Scientist: The target is a DUF4174 domain-containing protein from Alphaproteobacteria.

Target sequence: MRAMGLAVAAMMLAALPAQAGMERFTWANRPLVVLAPDADHPALGEQRAIAEAHAAGFRERDMVVVTLAGDGPVRVDGEPARDVDPAALRARFGVAHDAFRALLVGKDGTVKLSRGESIAADTLFRTIDAMPMRQREMREQGDG

Starting nanobody, numbered sequentially: EVQLVESGGGLVQAGGSLRLSCVASGITISGNIMAWYRQPPGNERDWVATIVDGYGVPADSVKGRFTVSRDNAKNTLYLQMNSLEPEDTATYYCWDRKYKIWGQGTLVTVSS

Structure prediction before any mutation:
């Protein structure tokens, strides 16, 4: 660890090294991180289709889709994000180059769901909508 | 009985088009994640395209040439294949993720 030598809480203060670009999501977005061994992996295609079919619900919940297939590039909502290092991203989540993993990351930067297959939209939404921060957001947005 | 039945395969010249159908019986496919796969002769089964509701995502190898779609009223999944190449020669299979069932396959042969 080229650590910050100091801080347990500093993991939150000292952005993880693998997070070139990922810390920009902390307190702003709920990334759905999808790691696949190659671009034509069927679970990656499934997850992308789920995200497209439910784009409004993703946007309502401040979700972004972060994908990495093979050696990259990392993509955020389909656009290359060259400031995010592919190897560092895999190391952050502990996912081997030959493995598929879909991870829901909360606005606090912690993993809320991790699956070896695509995650259904209703599972993502139920998980997010149960979070105290999300419940406060819904009250502020909708007054309902 | 739950069944997926593919049809529409055949022999076609390079550059041509074909439309495959996958008719489901015993289940309703509306709302299911479904996909097309293909198995080239002597090779493993490869993913081709996936649909969720009305949104299809093709594999990079067929992007821009193949389109997956669904007609819920006919309980049928489609694969529109344009600009066919000899490398597209394969048996094409329909797959339903919810029930984890495959069709029997339909052979597409693309000649040069």
């Amino acid at each position: 660890m080229r650590a910050m030598g100091l801080a347990v809480a500093a993991m939150m203060l000292a952005a993880l090294p693998a997070q070139a670009g990922m810390e920009r999501f902390t307190w702003a977005n709920r990334p759905l991180v999808v790691l696949a061994p190659d671009a034509d992996h069927p679970a990656l295609g499934e997850q992308r289709a789920i995200a497209e079919a439910h784009a409004a619900g993703f946007r309502e919940r401040d979700m972004v889709v972060v994908t990495l297939a093979g050696d990259g590039p990392v993509r955020v909502d389909g656009e290359p994000a060259r400031d995010v290092d592919p190897a560092a991203l895999r190391a952050r989540f502990g996912v081997a180059h030959d493995a598929f993993r879909a991870l829901l990351v909360g606005k606090d930067g912690t993993v809320k769901l991790s699956r070896g297959e695509s995650i259904a939209a209703d599972t993502l939404f139920r998980t997010i909508d149960a979070m105290p921060m999300r419940q406060r957001e819904m009250r502020e947005q909708g007054d309902g | 009985e739950v069944q997926l039945v593919e049809s529409g395969g055949g022999l076609v010249q390079a550059g041509g088009s074909l439309r495959l159908s996958c008719v489901a019986s015993g289940i309703t496919i509306s709302g299911n994640i479904m996909a097309w796969y293909r198995q080239p002769p002597g090779n493993e089964r490869d993913w081709v395209a996936t649909i969720v509701d009305g949104y299809g995502v093709p594999a990079d190898s067929v992007k821009g040439r193949f389109t997956v779609s669904r007609d819920n009223a006919k309980n049928t999944l489609y694969l529109q294949m344009n600009s066919l190449e000899p490398e597209d020669t394969a048996t094409y299979y329909c797959w339903d993720r919810k029930y984890k069932i495959w069709g029997q396959g339909t052979l597409v042969t693309v000649s040069s």

Every structure and binding effect we discuss is a computed prediction, not a measurement.

The first mutant is Y55G, in the binder's CDR2, where the tyrosine rests against target E52 and A53. Is it predicted to out-bind the starting design?

Colleague: No, it falls far short, with no reliable bound pose. Glycine has no side chain to cover that patch of helix, and it probably makes the loop floppier too. The starting design remains the incumbent.

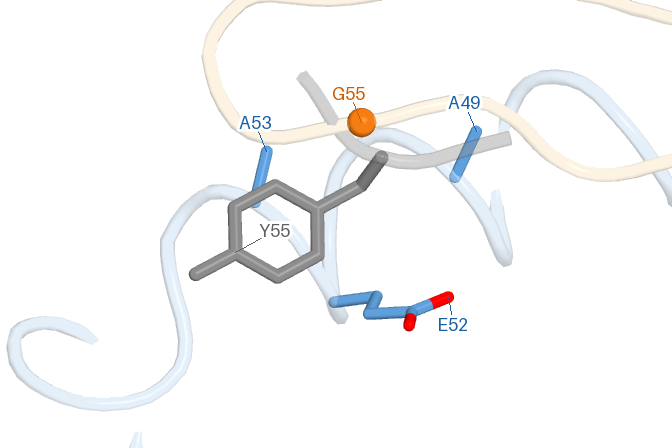
Y55G near target A49, E52 and A53, with the old side chain gray, the new one orange and target residues blue. Here and below, any dashes link polar atoms that lie close in one sampled model; a bond that most other predictions lack is treated as absent in the text.

Scientist: If we swap in Y55V at that same contact, does the modelled binder hold on any differently?

Colleague: Yes, it holds on better, and this becomes the incumbent. Valine still meets target E52 and A53, so the ring is dispensable. A compact, branched side chain may fit the helix surface more neatly.

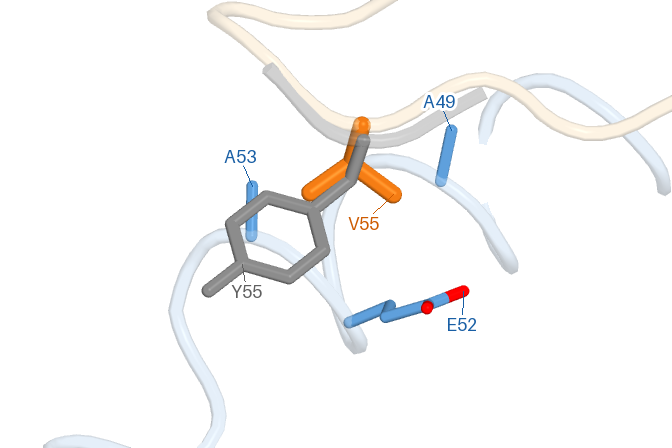
Y55V near target A49, E52 and A53.

Scientist: Binder V52, also in CDR2, sits against target A49, I50 and A53. What does V52P do to predicted affinity?

Colleague: It lowers it sharply, and no convincing complex forms. Proline restricts the backbone and removes its amide hydrogen, which could distort the loop where it meets this nonpolar patch.

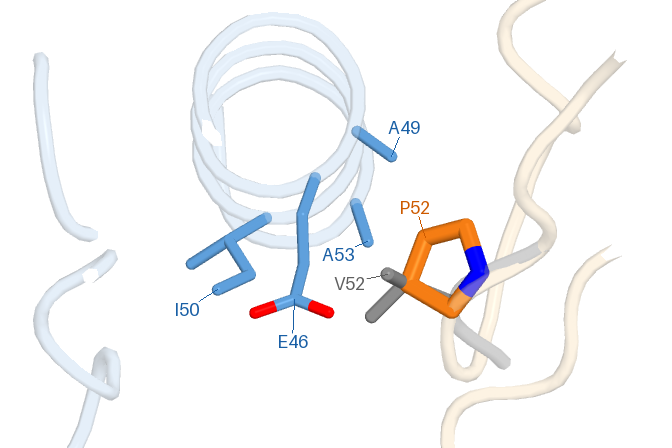
V52P laid onto the earlier design's pose, near target E46, A49, I50 and A53.

Scientist: Next are V52T and V57L together. Binder V52 covers that patch, while V57 in CDR2 touches target G45, R48 and A49. How does the pair stack up against the incumbent on computed binding?

Colleague: Far behind it, without a dependable pose. Threonine would bring a hydroxyl to a nonpolar surface, and leucine branches differently from valine. Either or both could be responsible.

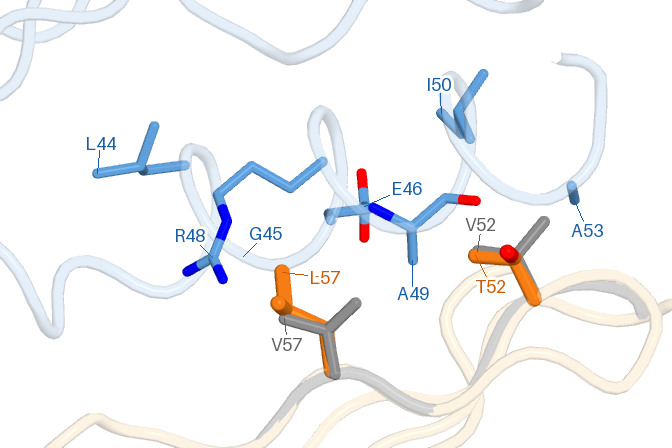
V52T and V57L laid onto the earlier design's pose, near target G45, R48, A49, I50 and A53.

Scientist: Back to binder V55, against target E52 and A53. Is predicted binding worse or better with V55I?

Colleague: Worse, so valine stays. Isoleucine touches the same residues, leaving the drop unexplained by contacts. Since the much larger tyrosine also fits here, shape may matter more than bulk alone.

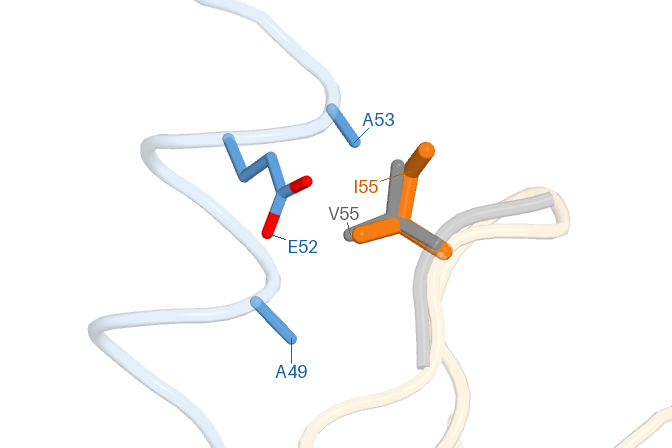
V55I near target A49, E52 and A53.

Scientist: Binder T50 in CDR2 leans on target E46. Could T50I give a tighter predicted hold?

Colleague: No, a much looser one, with no trustworthy pose. Isoleucine is larger and lacks the hydroxyl, so it may crowd the glutamate or leave its charge in unsuitably greasy surroundings.

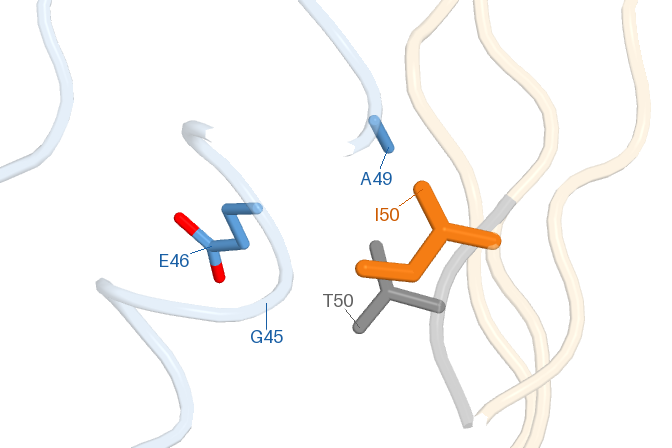
T50I near target G45, E46 and A49.

Scientist: In CDR3, binder W95 only grazes target E46. Is W95R expected to out-bind the incumbent?

Colleague: No, it falls short. Despite its complementary charge, the arginine makes no lasting contact with the target. The tryptophan may help by supporting neighbouring binder side chains.

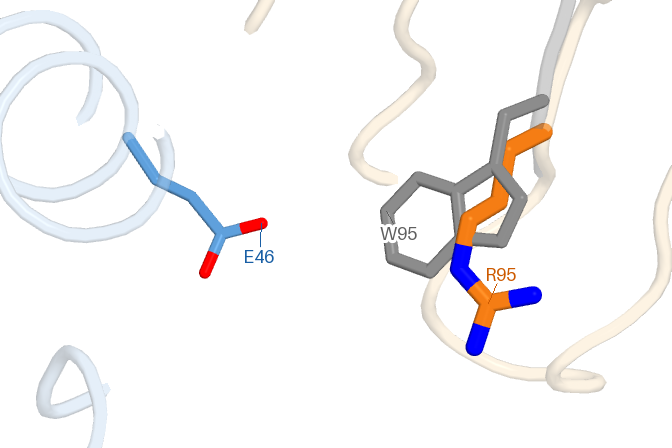
W95R near target E46.

Scientist: Binder R97, also in CDR3, lies against target E46 and forms salt bridges with it and target E117. With R97N, does the modelled hold change?

Colleague: Yes, it loses hold badly, and no clear pose emerges. Asparagine is short and neutral, so it cannot form either salt bridge. This acidic spot seems to need a positive charge with some reach.

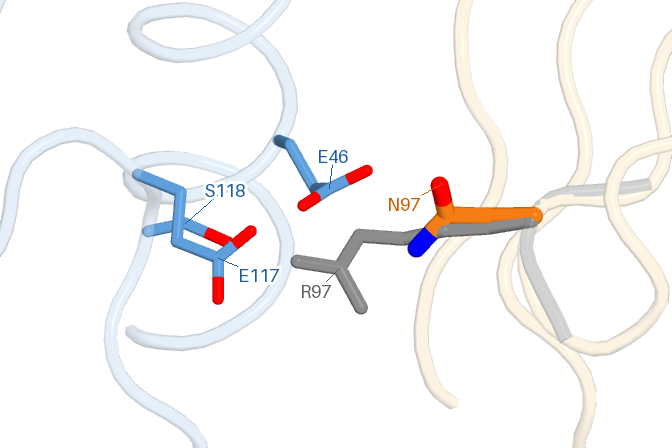
R97N laid onto the earlier design's pose, near target E46, E117 and S118.

Scientist: Binder V57 still touches target G45, R48 and A49. What does V57I do to computed affinity?

Colleague: It raises it, giving a new incumbent. Isoleucine lies against target R48 and A49 but no longer G45. The gain may come from a snugger fit, as it keeps valine's branching near the backbone while adding a carbon.

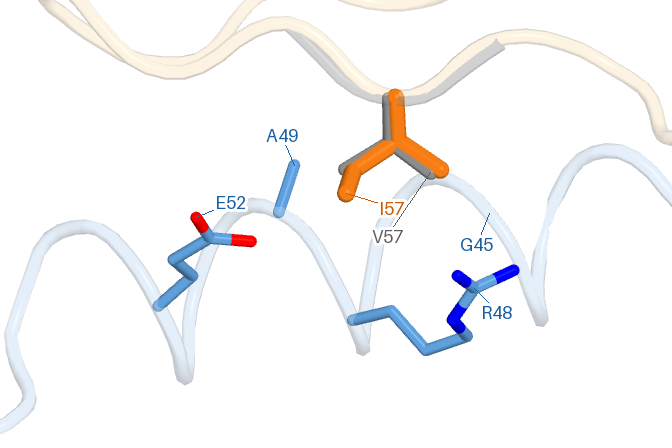
V57I near target G45, R48, A49 and E52.

Scientist: Binder A59, at the end of CDR2, touches D40 in a target loop. How does A59L compare with the incumbent on predicted binding?

Colleague: Far behind it. Leucine still touches target D40, but binder D60 loses its backbone hydrogen bond to that residue. The added bulk probably pushes the two apart, and easing the repulsion between those aspartates evidently doesn't compensate.

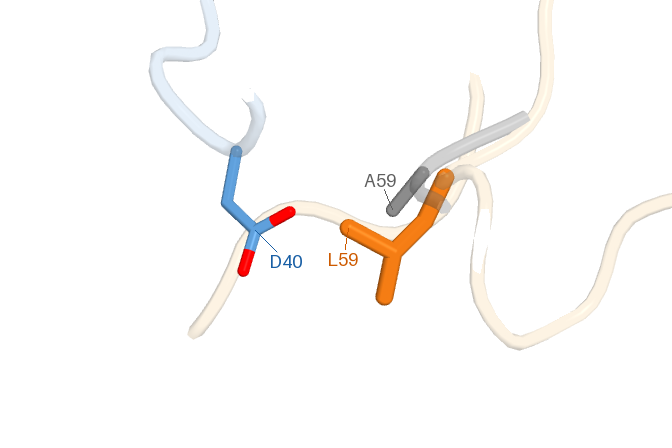
A59L near target D40.

Scientist: Returning to binder R97 and its salt bridges with target E46 and E117, is modelled binding worse or better with R97K?

Colleague: Better, and the lysine is carried forward. It keeps the packing and salt bridge with target E46 but gives up E117. That suggests E46 is the partner that matters, though the contacts don't show why lysine beats arginine.

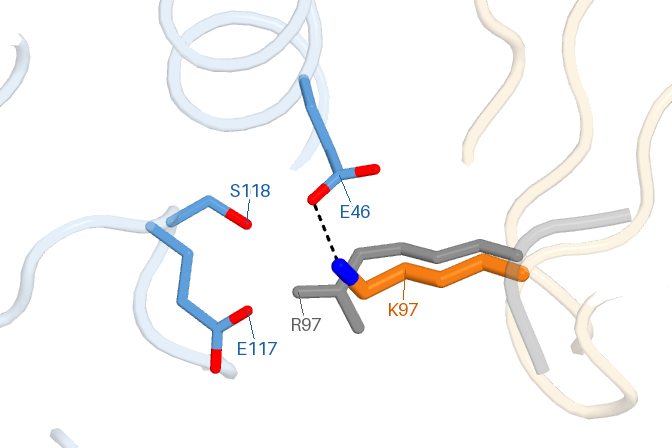
R97K near target E46, E117 and S118.

Scientist: Could A59I, replacing the alanine beside target D40, give a tighter predicted hold?

Colleague: No, a far looser one. The D40 contact persists, but binder W47 picks up target H41 while binder V52 loses target A53. As with leucine, a bigger side chain appears to shift how the binder sits.

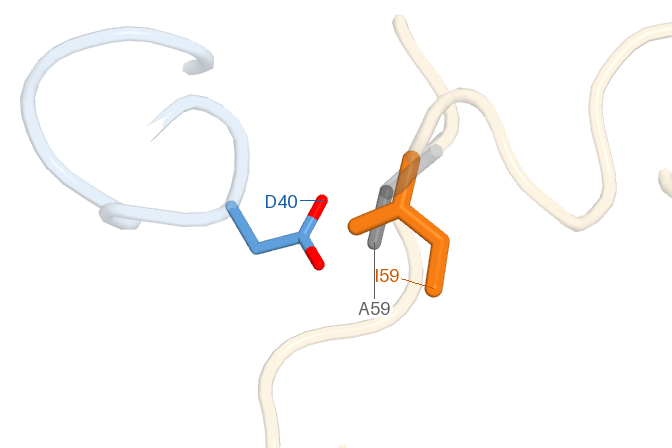
A59I near target D40.

Scientist: Now V52A with I57E. Binder V52 covers target A49, I50 and A53, and binder I57 meets target R48 and A49. Can this mutant out-bind the incumbent in the prediction?

Colleague: No, it falls short. The alanine only brushes the helix, and binder I33 loses target I50. The glutamate touches target G45 and forms a salt bridge with R48, but sits near the like-charged target E52. Binder D53 also gains a hydrogen bond to target H54. The new polar contacts probably fail to repay the lost packing, though I can't separate the two replacements.

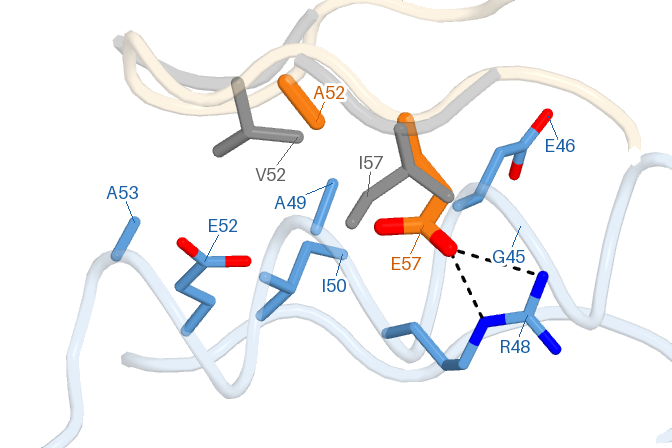
V52A and I57E near target G45, R48, A49, I50, E52 and A53.

Scientist: Binder Y99 in CDR3 has no lasting target contact. If we swap in Y99A, is the hold expected to differ?

Colleague: Not really; it is about the same, and the incumbent stays. Alanine makes no steady contact either, so this side chain seems to lie outside the interface.

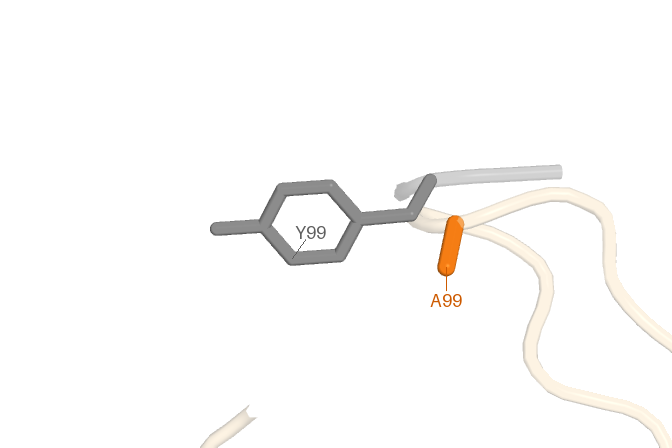
Y99A, with no target residue close enough to be drawn.

Scientist: Next come I33L and D53E. Binder I33 in CDR1 rests on target E46 and I50, while binder D53 in CDR2 skims target A53 and H54. What do they do to predicted affinity?

Colleague: They raise it, and both join the incumbent. Leucine keeps isoleucine's partners, and the longer glutamate settles against target A53. Binder K97 stops packing against target E46 but keeps the salt bridge. Better fit along the helix is plausible, but neither replacement can take the credit alone.

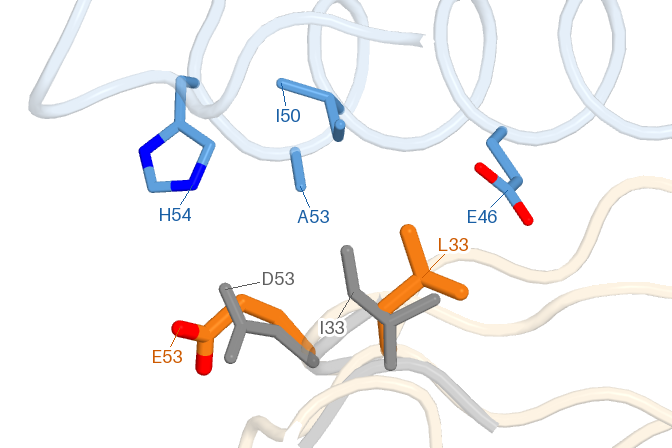
I33L and D53E near target E46, I50, A53 and H54.

Scientist: Binder L33 touches target E46 and I50, and binder A59 touches target D40. How does L33N with A59L stack up on computed binding?

Colleague: Far behind the incumbent. Asparagine hydrogen-bonds to target E46 but loses I50. Leucine still touches target D40, and binder D60 again loses its hydrogen bond there. Binder V52 also leaves target A53, although binder V55 and K97 gain packing on target A49 and E46, respectively. A59L was already very damaging alone, so the asparagine's share is unclear.

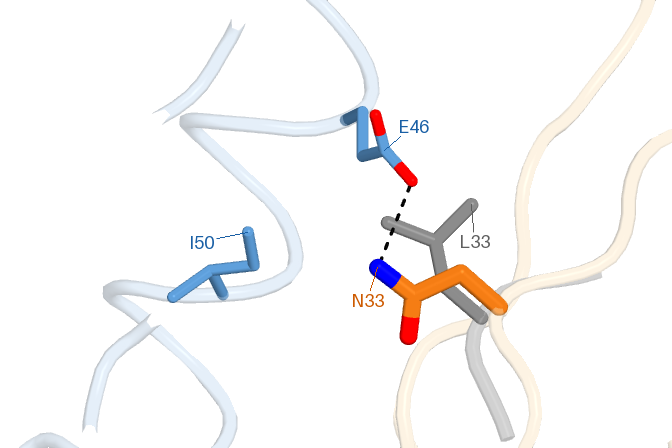
L33N near target E46 and I50.

Scientist: Binder T50 still leans on target E46. Is predicted binding worse or better with T50S?

Colleague: Much worse. Serine keeps the hydroxyl but lacks the methyl group, and it hardly reaches the glutamate. Given the isoleucine result, this position seems to need threonine's particular size and shape, perhaps along with its polarity.

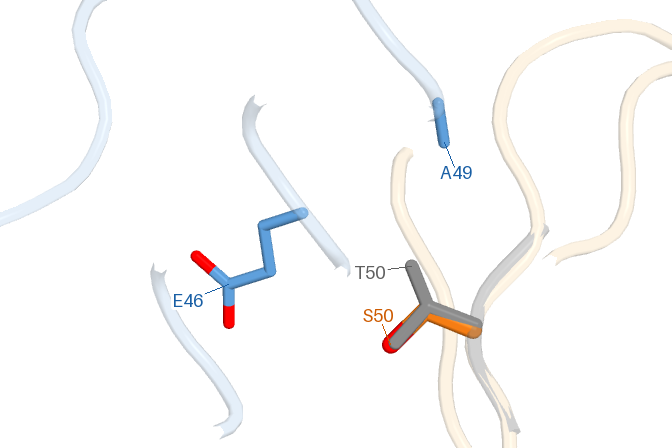
T50S near target E46 and A49.

Scientist: Which design comes out best overall?

Colleague: The one carrying I33L, D53E, Y55V, V57I and R97K. It is predicted to bind far better than the start, with a confidently modelled interface.

Its sequence is: EVQLVESGGGLVQAGGSLRLSCVASGITISGNLMAWYRQPPGNERDWVATIVEGVGIPADSVKGRFTVSRDNAKNTLYLQMNSLEPEDTATYYCWDKKYKIWGQGTLVTVSS

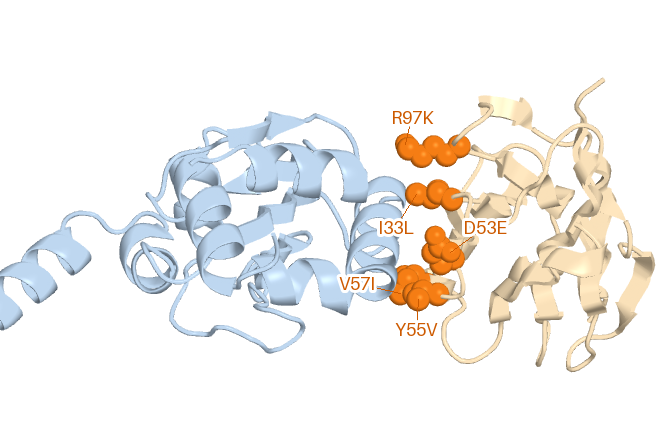
The final complex, with the target pale blue, the binder pale orange and side chains that differ from the start as orange spheres.

Scientist: So what does this target want from a binder?

Colleague: The predictions favor closely fitted, medium-sized nonpolar side chains along the target helix. Binder V52 covers target A49, I50 and A53, flanked by valine at binder position 55 and isoleucine at 57. Binder L33 and E53, favored as a pair, add contact with the same helix.

Around target E46, they favor threonine at binder position 50 and a long positive side chain at 97, preferably lysine. Binder W95 is worth keeping despite its slight contact, whereas Y99 seems dispensable.

Beside target D40, they favor the small binder A59, with D60 and S61 making backbone hydrogen bonds to that aspartate. The framework's Y37 and W47 rest on target P42, though neither is varied here.

They argue against bulk at binder position 59, glycine at 55, proline at 52, resizing T50 and losing the charge at 97. Mutants that trade nonpolar packing for new polar contacts also fare worse, although those replacements come only in pairs.